The target is an AsnC family transcriptional regulator, possibly a single domain of the full protein.

Target sequence: MDKTDIGILRALQQDGRASAQQLSELVGLSAAPVWRRVKALEGAGVIQGYSAQVDRSKVGLAGCMFAQISLERHSADTVENFERSVRDAPEILECYSVTGDSDYLLKILVESPAEYDRFLHRFLFNLPGIRQTRSIVALREIKHEVRLPL

Starting minibinder sequence: GKYRWEFNASPLALKIIDEDLLKKVKEGTSAFPLPVKFEDFALENEAPVEIIRRRDPDTGEQTLEGILKDKDGKIYTWTFIREKEKKQ

Folding the sequences together gives this model.
């Protein structure tokens, strides 16, 4: 991946609707080579897709919660059931296997504490292998950046 | 089996408990027992609220602990213990 490809990625992170012509002006190539580079980046999976960035507070998702999960056992069944349930839950935006005293860290968006309670009840009801859930409320979102520092 | 909840709160926590919310928590099977008005308290105090749910692997007993530490360092705690139903 060369300097031109990085330039294309930077530009698309700023404006995902940028045309091949707009990109060509930024990277100093004609539109056809730029279009081919974009398609190659998409085909290689470097560009995973395009989506709108949405302000969660303006769509009623004001509650941001983090959950630390500890499993009772690390058997293949327990891990698979948990991770599948995570993938199936649209309220969970992020899930990481982490070091430390907990097994996973989740980022969860909800409309309210009451909705969070209902979500956890459903989620935990279907997962008997969870030993502990520590819920932490995000009070203020200081920074939320999705653009990579290329 | 069925469970019943036992509720305890520290003296400081009793001063911030919302009785209507507490009633709803006691009547439900809450996984996030928040017997305080979260919006008012969280914004006003800028303090973390932690809810810890544990399940004893041997007995199946569940505990739910709410822990709040305000910006002055005062600690507010409340607990719910979900016990298996037994004949009364």
């Amino acid at each position: 991946m060369d300097k031109t490809d990085i330039g294309i990625l930077r530009a698309l992170q700023q404006d995902g609707r940028a045309s091949a012509q707009q990109l060509s002006e930024l990277v100093g190539l004609s539109a056809a080579p730029v279009w081919r580079r974009v398609k190659a980046l998409e085909g290689a999976g470097v560009i995973q897709g395009y989506s709108a960035q949405v302000d969660r507070s303006k769509v009623g998702l004001a509650g941001c919660m983090f959950a630390q999960i500890s499993l009772e056992r690390h058997s293949a069944d327990t891990v698979e059931n948990f991770e599948r349930s995570v993938r199936d839950a649209p309220e969970i935006l992020e899930c990481y296997s982490v070091t430390g005293d907990s097994d996973y860290l989740l980022k969860i968006l909800v409309e309210s504490p009451a909705e969070y309670d209902r979500f956890l009840h459903r989620f935990l009801f279907n997962l008997p292998g969870i030993r502990q859930t520590r819920s932490i409320v995000a009070l203020r979102e200081i920074k939320h950046e999705v653009r990579l520092p290329l | 089996g069925k469970y019943r909840w036992e509720f305890n709160a520290s003296p400081l926590a009793l001063k911030i408990i919302d009785e209507d919310l507490l009633k709803k928590v006691k009547e439900g099977t809450s996984a996030f027992p928040l017997p305080v008005k979260f919006e008012d308290f969280a914004l006003e105090n800028e303090a973390p609220v932690e809810i810890i749910r544990r399940r004893d692997p041997d007995t199946g007993e569940q505990t739910l602990e709410g822990i709040l530490k305000d910006k002055d360092g005062k600690i507010y705690t409340w607990t719910f213990i979900r016990e298996k139903e037994k004949k009364q």

All structures and all changes in binding described here are computed predictions for each variant, not measurements.

The first design carries E46D and is predicted to bind worse than the starting binder. Position 46 lies in a binder loop, and aspartate keeps the negative charge of glutamate on a shorter side chain. Neither version can be placed on the target with confidence, so no particular contact accounts for the drop. The starting binder remains the current lead.

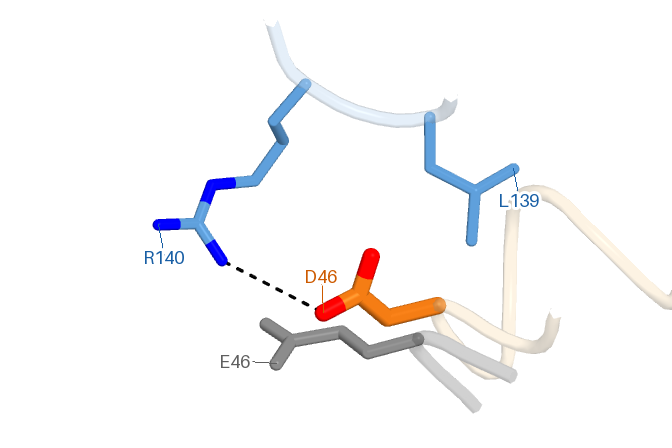
E46D near target Leu139 and Arg140, with the old side chain in gray, the new one in orange and target residues in blue. Throughout, dashed lines are the polar contacts of just the one model drawn; the text goes by what most predictions agree on, which may be fewer bonds.

I52Y is also expected to reduce affinity. It replaces a branched aliphatic side chain in the binder's second strand with a larger aromatic ring bearing a hydroxyl group. The binding mode is uncertain with either residue, which leaves the cause open, and Ile52 is kept.

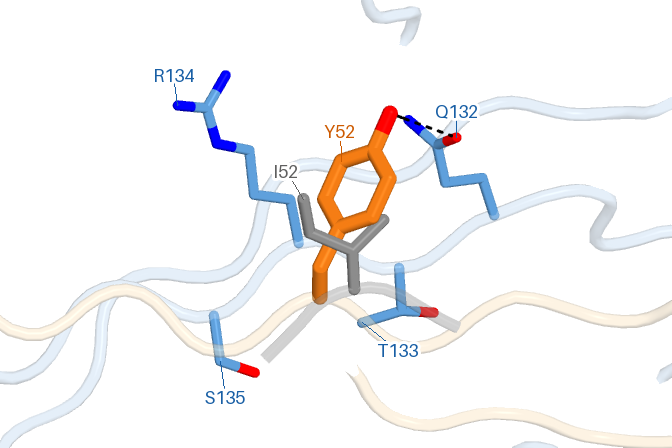
I52Y shown with target Gln132, Thr133, Arg134 and Ser135.

With R55D, the binder is predicted to bind worse than the current lead. This mutation, further along the same strand, turns a long, positively charged side chain into a short, negatively charged one. Again there is no reliable model of the complex before or after, so the loss cannot be traced to a specific interaction.

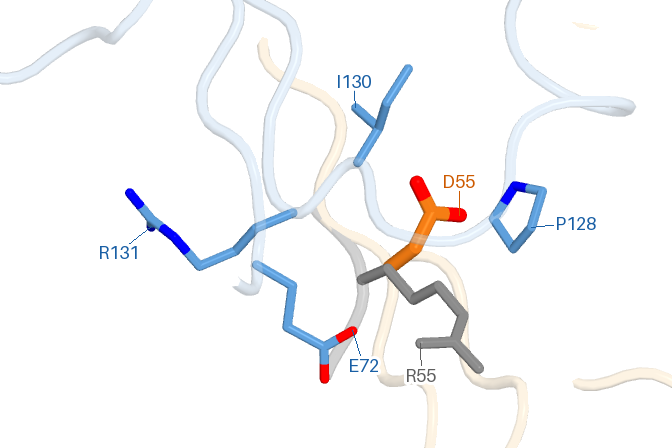
R55D shown with target Glu72, Pro128, Ile130 and Arg131.

The next design, E50S, is expected to reduce affinity as well. Serine removes the charge and most of the reach of Glu50, another residue of the second strand. The binder still has no well-defined position on the target, and the starting sequence stays in the lead.

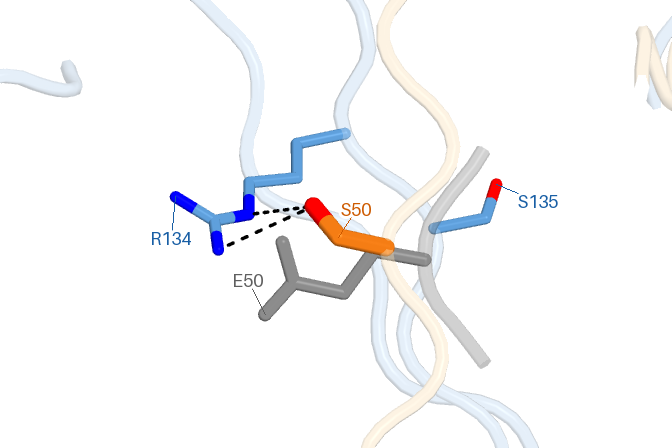
E50S shown with target Arg134 and Ser135.

E39M is predicted to bind far better. With glutamate at this position in the binder's third helix, the complex is uncertain. With methionine, the binder takes up a defined position, and the new side chain rests against Pro113 in a target helix. Proline offers a nonpolar ring that a flexible, hydrophobic methionine can fit around, whereas a glutamate in the same place would have to shed water with no charged partner on that ring. This is a plausible reason why one mutation matters so much. The E39M design becomes the current lead.

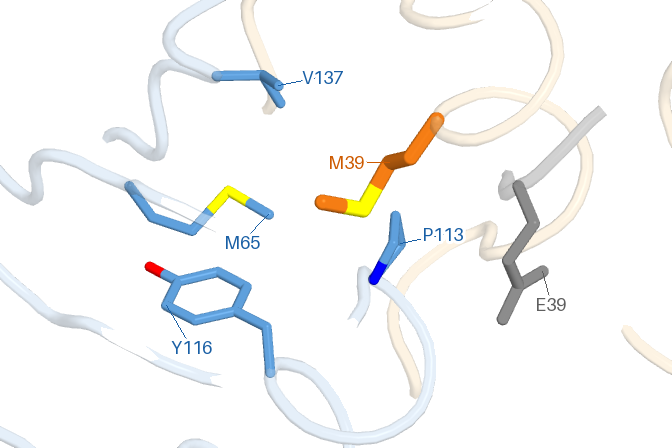
E39M with target Met65, Pro113, Tyr116 and Val137, with the previous binder superimposed on the new pose.

Adding L43K gives a design that is predicted to bind worse. Binder Leu43 sits one helical turn from Met39 and lies against target Pro113 and Val137. Lysine gives up that packing and only grazes target Ala62, Gly63 and Leu139. None of these residues can pair with its charge, so the mutation appears to trade a useful hydrophobic fit for very little. The current lead keeps its leucine.

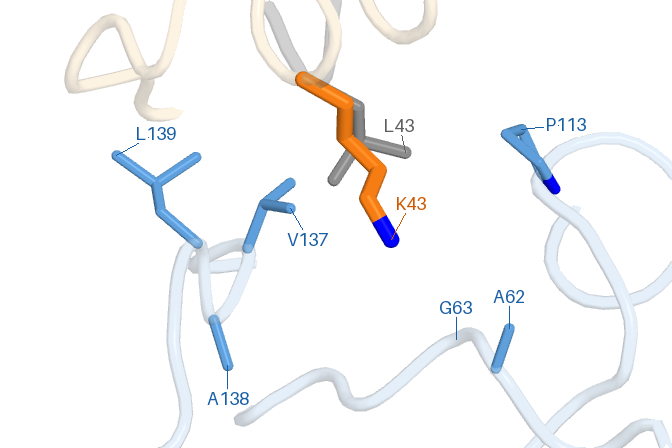
L43K shown with target Ala62, Gly63, Pro113, Val137, Ala138 and Leu139.

E50K is expected to reduce affinity sharply. In the current lead, binder Glu50 forms a salt bridge with Arg134 on a target strand. Lysine would put a positive charge beside that arginine, and with it the binder can no longer be placed reliably. Lost attraction and added repulsion probably both contribute. The earlier result with serine is consistent with a need for the acidic group, although that comparison lacked a dependable structure.

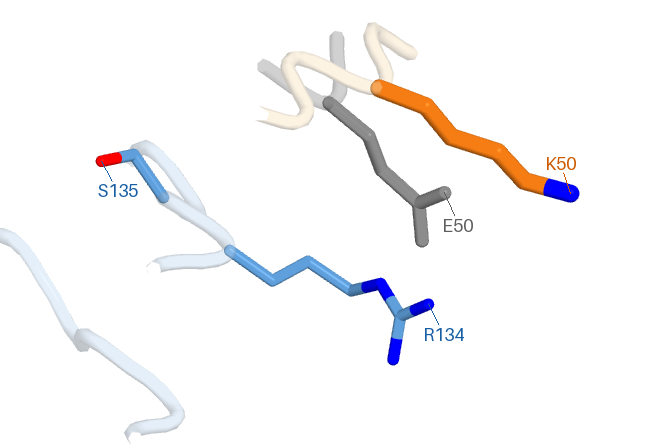
E50K shown with target Arg134 and Ser135.

For P57H, predicted binding is about the same as for the current lead. Binder Pro57 sits in the loop after the second strand and leans against target Glu72, and histidine does likewise. The larger, more polar ring seems to be accommodated without adding anything useful, and the mutation is not carried forward.

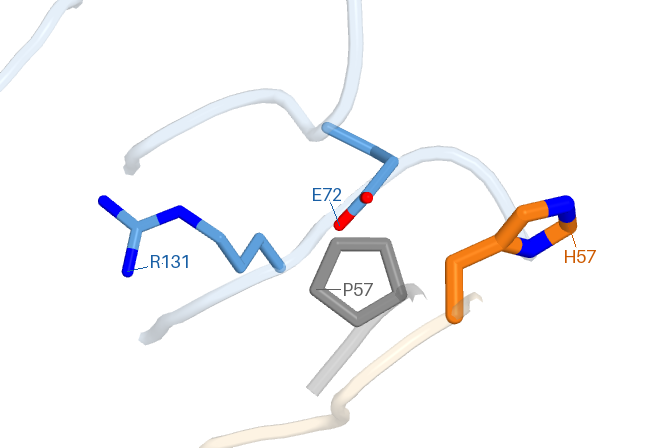
P57H shown with target Glu72 and Arg131.

The F32S design is predicted to bind far better than the current lead. Phe32, in a binder loop, has no consistent contact with the target, and the serine that replaces it only brushes target Asp117. The larger changes are elsewhere. Binder Arg53 gains a salt bridge with Asp117, and binder Glu50 comes to rest against target Ile136. Meanwhile, binder Leu34 loses its packing with target Tyr116 and Asp117, and binder Glu46 loses its packing with target Arg140.

The serine's own contact seems too slight to explain the gain. Removing the bulky ring may instead let the loop and the nearby interface settle differently, so that Asp117 has a charged partner in place of a leucine. This design, with both E39M and F32S, becomes the current lead.

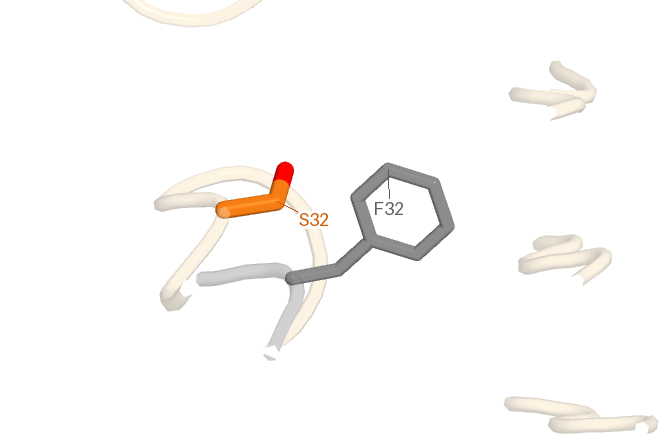
F32S with the previous binder superimposed on the new pose and no target residue close enough to be drawn.

P57S leaves predicted affinity essentially unchanged. Where binder Pro57 lies against target Glu72, serine makes a hydrogen bond to it, but the salt bridge between binder Arg55 and Glu72 disappears. One polar interaction with this glutamate may simply be standing in for another. The current lead retains proline.

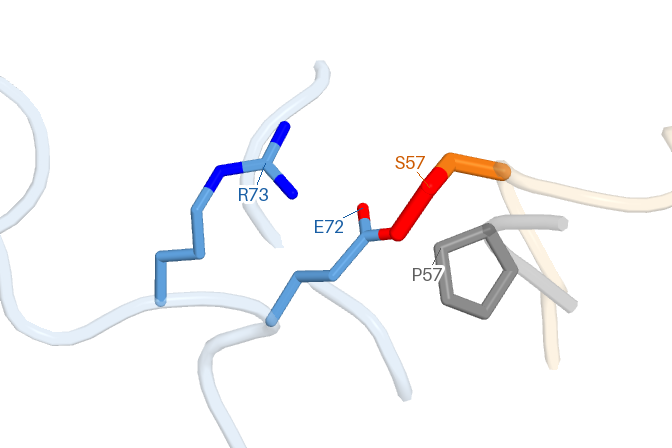
P57S shown with target Glu72 and Arg73.

I51T is predicted to bind worse. Binder residue 51, in the second strand, makes a backbone-to-backbone hydrogen bond with target Ser135 whether it is isoleucine or threonine. Elsewhere, binder Ser32 gains a hydrogen bond to target Asp117 and binder Glu50 gains packing with target Arg134, but binder Met39 loses contact with target Val137. Threonine is branched like isoleucine but smaller and more polar, so it may give less support to the hydrophobic packing around Met39. Ile51 stays.

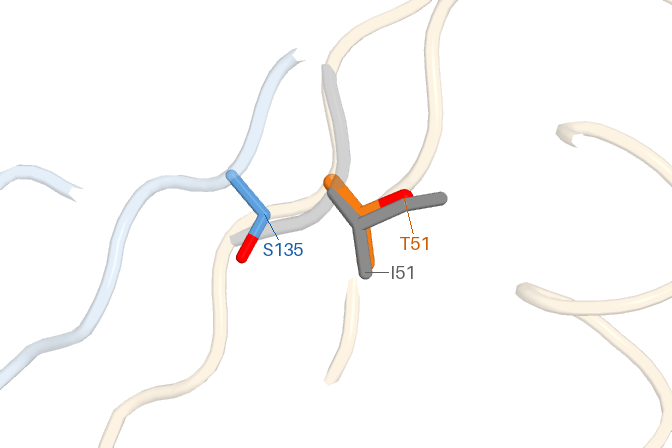
I51T shown with target Ser135.

Tried on the current lead, E46D is expected to reduce affinity by a large margin. Both glutamate and aspartate at this binder loop position make only glancing contact with target Leu139 and Arg140, and the one recognizable loss is the packing of binder Glu50 against target Ile136. These contacts do not explain so large an effect. The shorter side chain may alter the loop leading into the second strand, and the direction agrees with the same mutation in the starting binder.

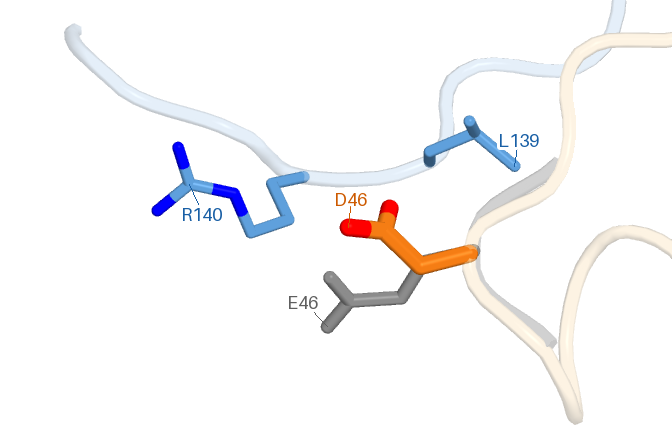
E46D in the current lead, shown with target Leu139 and Arg140.

With V36I, the binder is predicted to bind about as well as before. Val36, in the binder's third helix, fits against Pro113, Ala114 and Asp117 of the target helix. Isoleucine keeps the contacts with Ala114 and Asp117 but not with Pro113, while binder Ser32 picks up a hydrogen bond to Asp117. The site seems to accept either branched hydrophobic residue with no reward for the extra carbon, and valine is retained.

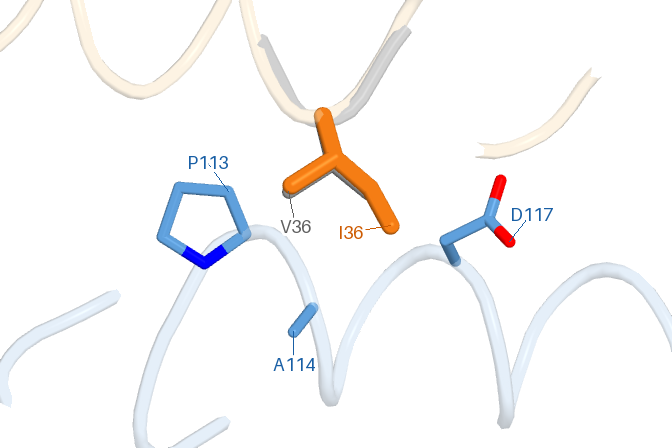
V36I shown with target Pro113, Ala114 and Asp117.

K87N makes no appreciable difference to predicted binding. This residue is in the binder's C-terminal tail, and neither lysine nor asparagine stays in contact with the target, which fits the lack of an effect. Binder Glu46 regains its packing with target Arg140, but without evident benefit, and the mutation is set aside.

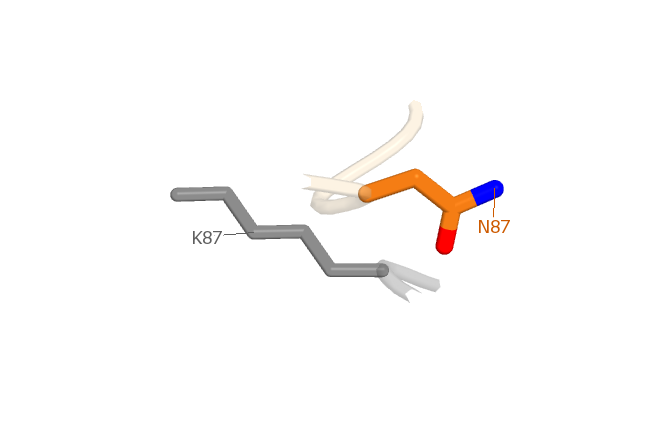
K87N, with no target residue close enough to be drawn.

Expected affinity also holds steady with S30G. Binder Ser30, a loop residue, just skims target His121. Glycine has no lasting contact there, and the neighboring binder Ala31 moves against the histidine instead. The serine side chain apparently contributes little, and the current lead is unchanged.

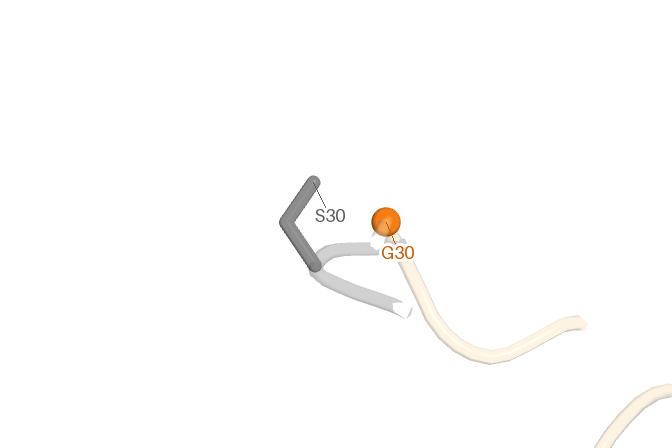
S30G, with no target residue near enough to be shown.

The R55Y design is predicted to bind worse. In the current lead, the side chain of binder Arg55 forms a salt bridge with target Glu72 and a hydrogen bond to the backbone of target Pro128, while its own backbone pairs with that of target Arg131. Tyrosine preserves only the backbone pairing, and binder Glu50 also loses its packing with target Ile136.

Arginine's long side chain and positively charged tip suit a site that offers both a carboxylate and a backbone carbonyl. Neither tyrosine nor the aspartate tried earlier has that chemistry, which may be why both are predicted to fall short. Arg55 is kept.

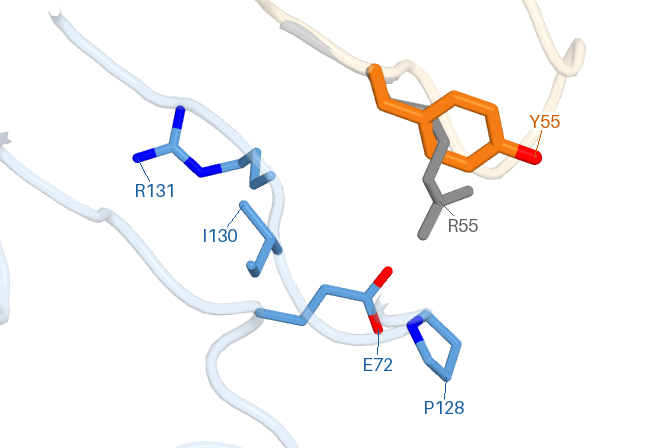
R55Y shown with target Glu72, Pro128, Ile130 and Arg131.

A42M is expected to reduce affinity greatly. Ala42, in the binder's third helix, has only a light contact with target Leu139, and with methionine the complex becomes uncertain. There may be no room for a long side chain here, either against the target or within the binder's own fold, though no reliable structure is available to tell which. Alanine stays.

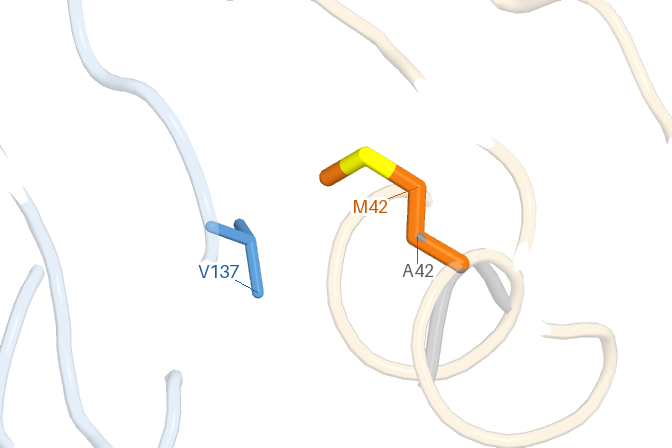
A42M shown with target Val137.

R53A is predicted to bind far worse than the current lead. Alanine keeps the backbone hydrogen bond between this binder strand position and target Thr133, but cannot form the salt bridge that Arg53 makes with target Asp117. Binder Ser32 and Leu34 gain contacts with Asp117, and binder Glu50 gains packing with target Arg134. However, binder Val36 pulls away from Asp117, and binder Met39 from target Tyr116 and Val137. The arginine thus seems both to satisfy the aspartate's charge and to help keep the binder's helix seated, and the new contacts do not compensate. The mutation is not adopted.

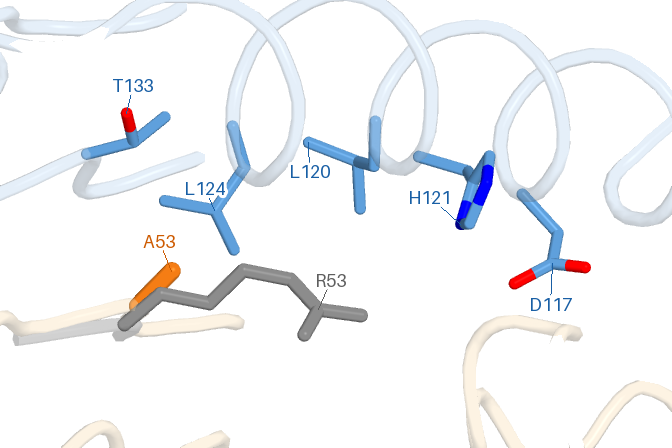
R53A shown with target Asp117, Leu120, His121, Leu124 and Thr133.

The best design overall carries E39M and F32S. It is predicted to bind far better than the starting binder, and its interface is modelled with confidence.

Final sequence: GKYRWEFNASPLALKIIDEDLLKKVKEGTSASPLPVKFMDFALENEAPVEIIRRRDPDTGEQTLEGILKDKDGKIYTWTFIREKEKKQ

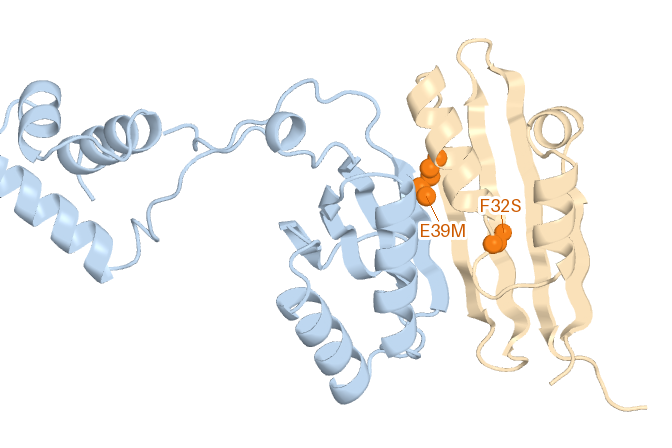
The final complex, with the target in pale blue, the binder in pale orange and the side chains that differ from the start as orange spheres.

For this target, the predictions favor a binder that combines strand pairing with a hydrophobic helix face. The backbones of binder Ile51, Arg53 and Arg55 pair with those of target Ser135, Thr133 and Arg131. On the helix, binder Val36, Met39 and Leu43 together cover the patch formed by target Pro113, Ala114, Tyr116 and Val137, with binder Asp40 also against Pro113. Methionine at 39 and leucine at 43 are preferred over the charged residues compared with them, and position 36 takes valine or isoleucine. Binder Pro48, Val49 and Ile52 add packing with target Leu139, Val137 and the Gln132 and Arg134 pair, respectively.

Backbone pairing alone does not appear to be enough, and the predictions favor matching charges along the strand: binder Glu50 for target Arg134, Arg53 for target Asp117, and Arg55 for target Glu72. Binder Arg54 hydrogen-bonds to target Gln132 but also lies near the like charge of target Arg134, and no alternative is tested there. Around the interface, the binder is modelled to do better with serine than phenylalanine at 32, alanine than methionine at 42, glutamate than aspartate at 46, and isoleucine than threonine at 51, while positions 30, 57 and 87 tolerate the mutations tried. The changes expected to cost affinity are chiefly putting charge on the hydrophobic patch, removing or reversing the strand's paired charges, and adding bulk at position 42.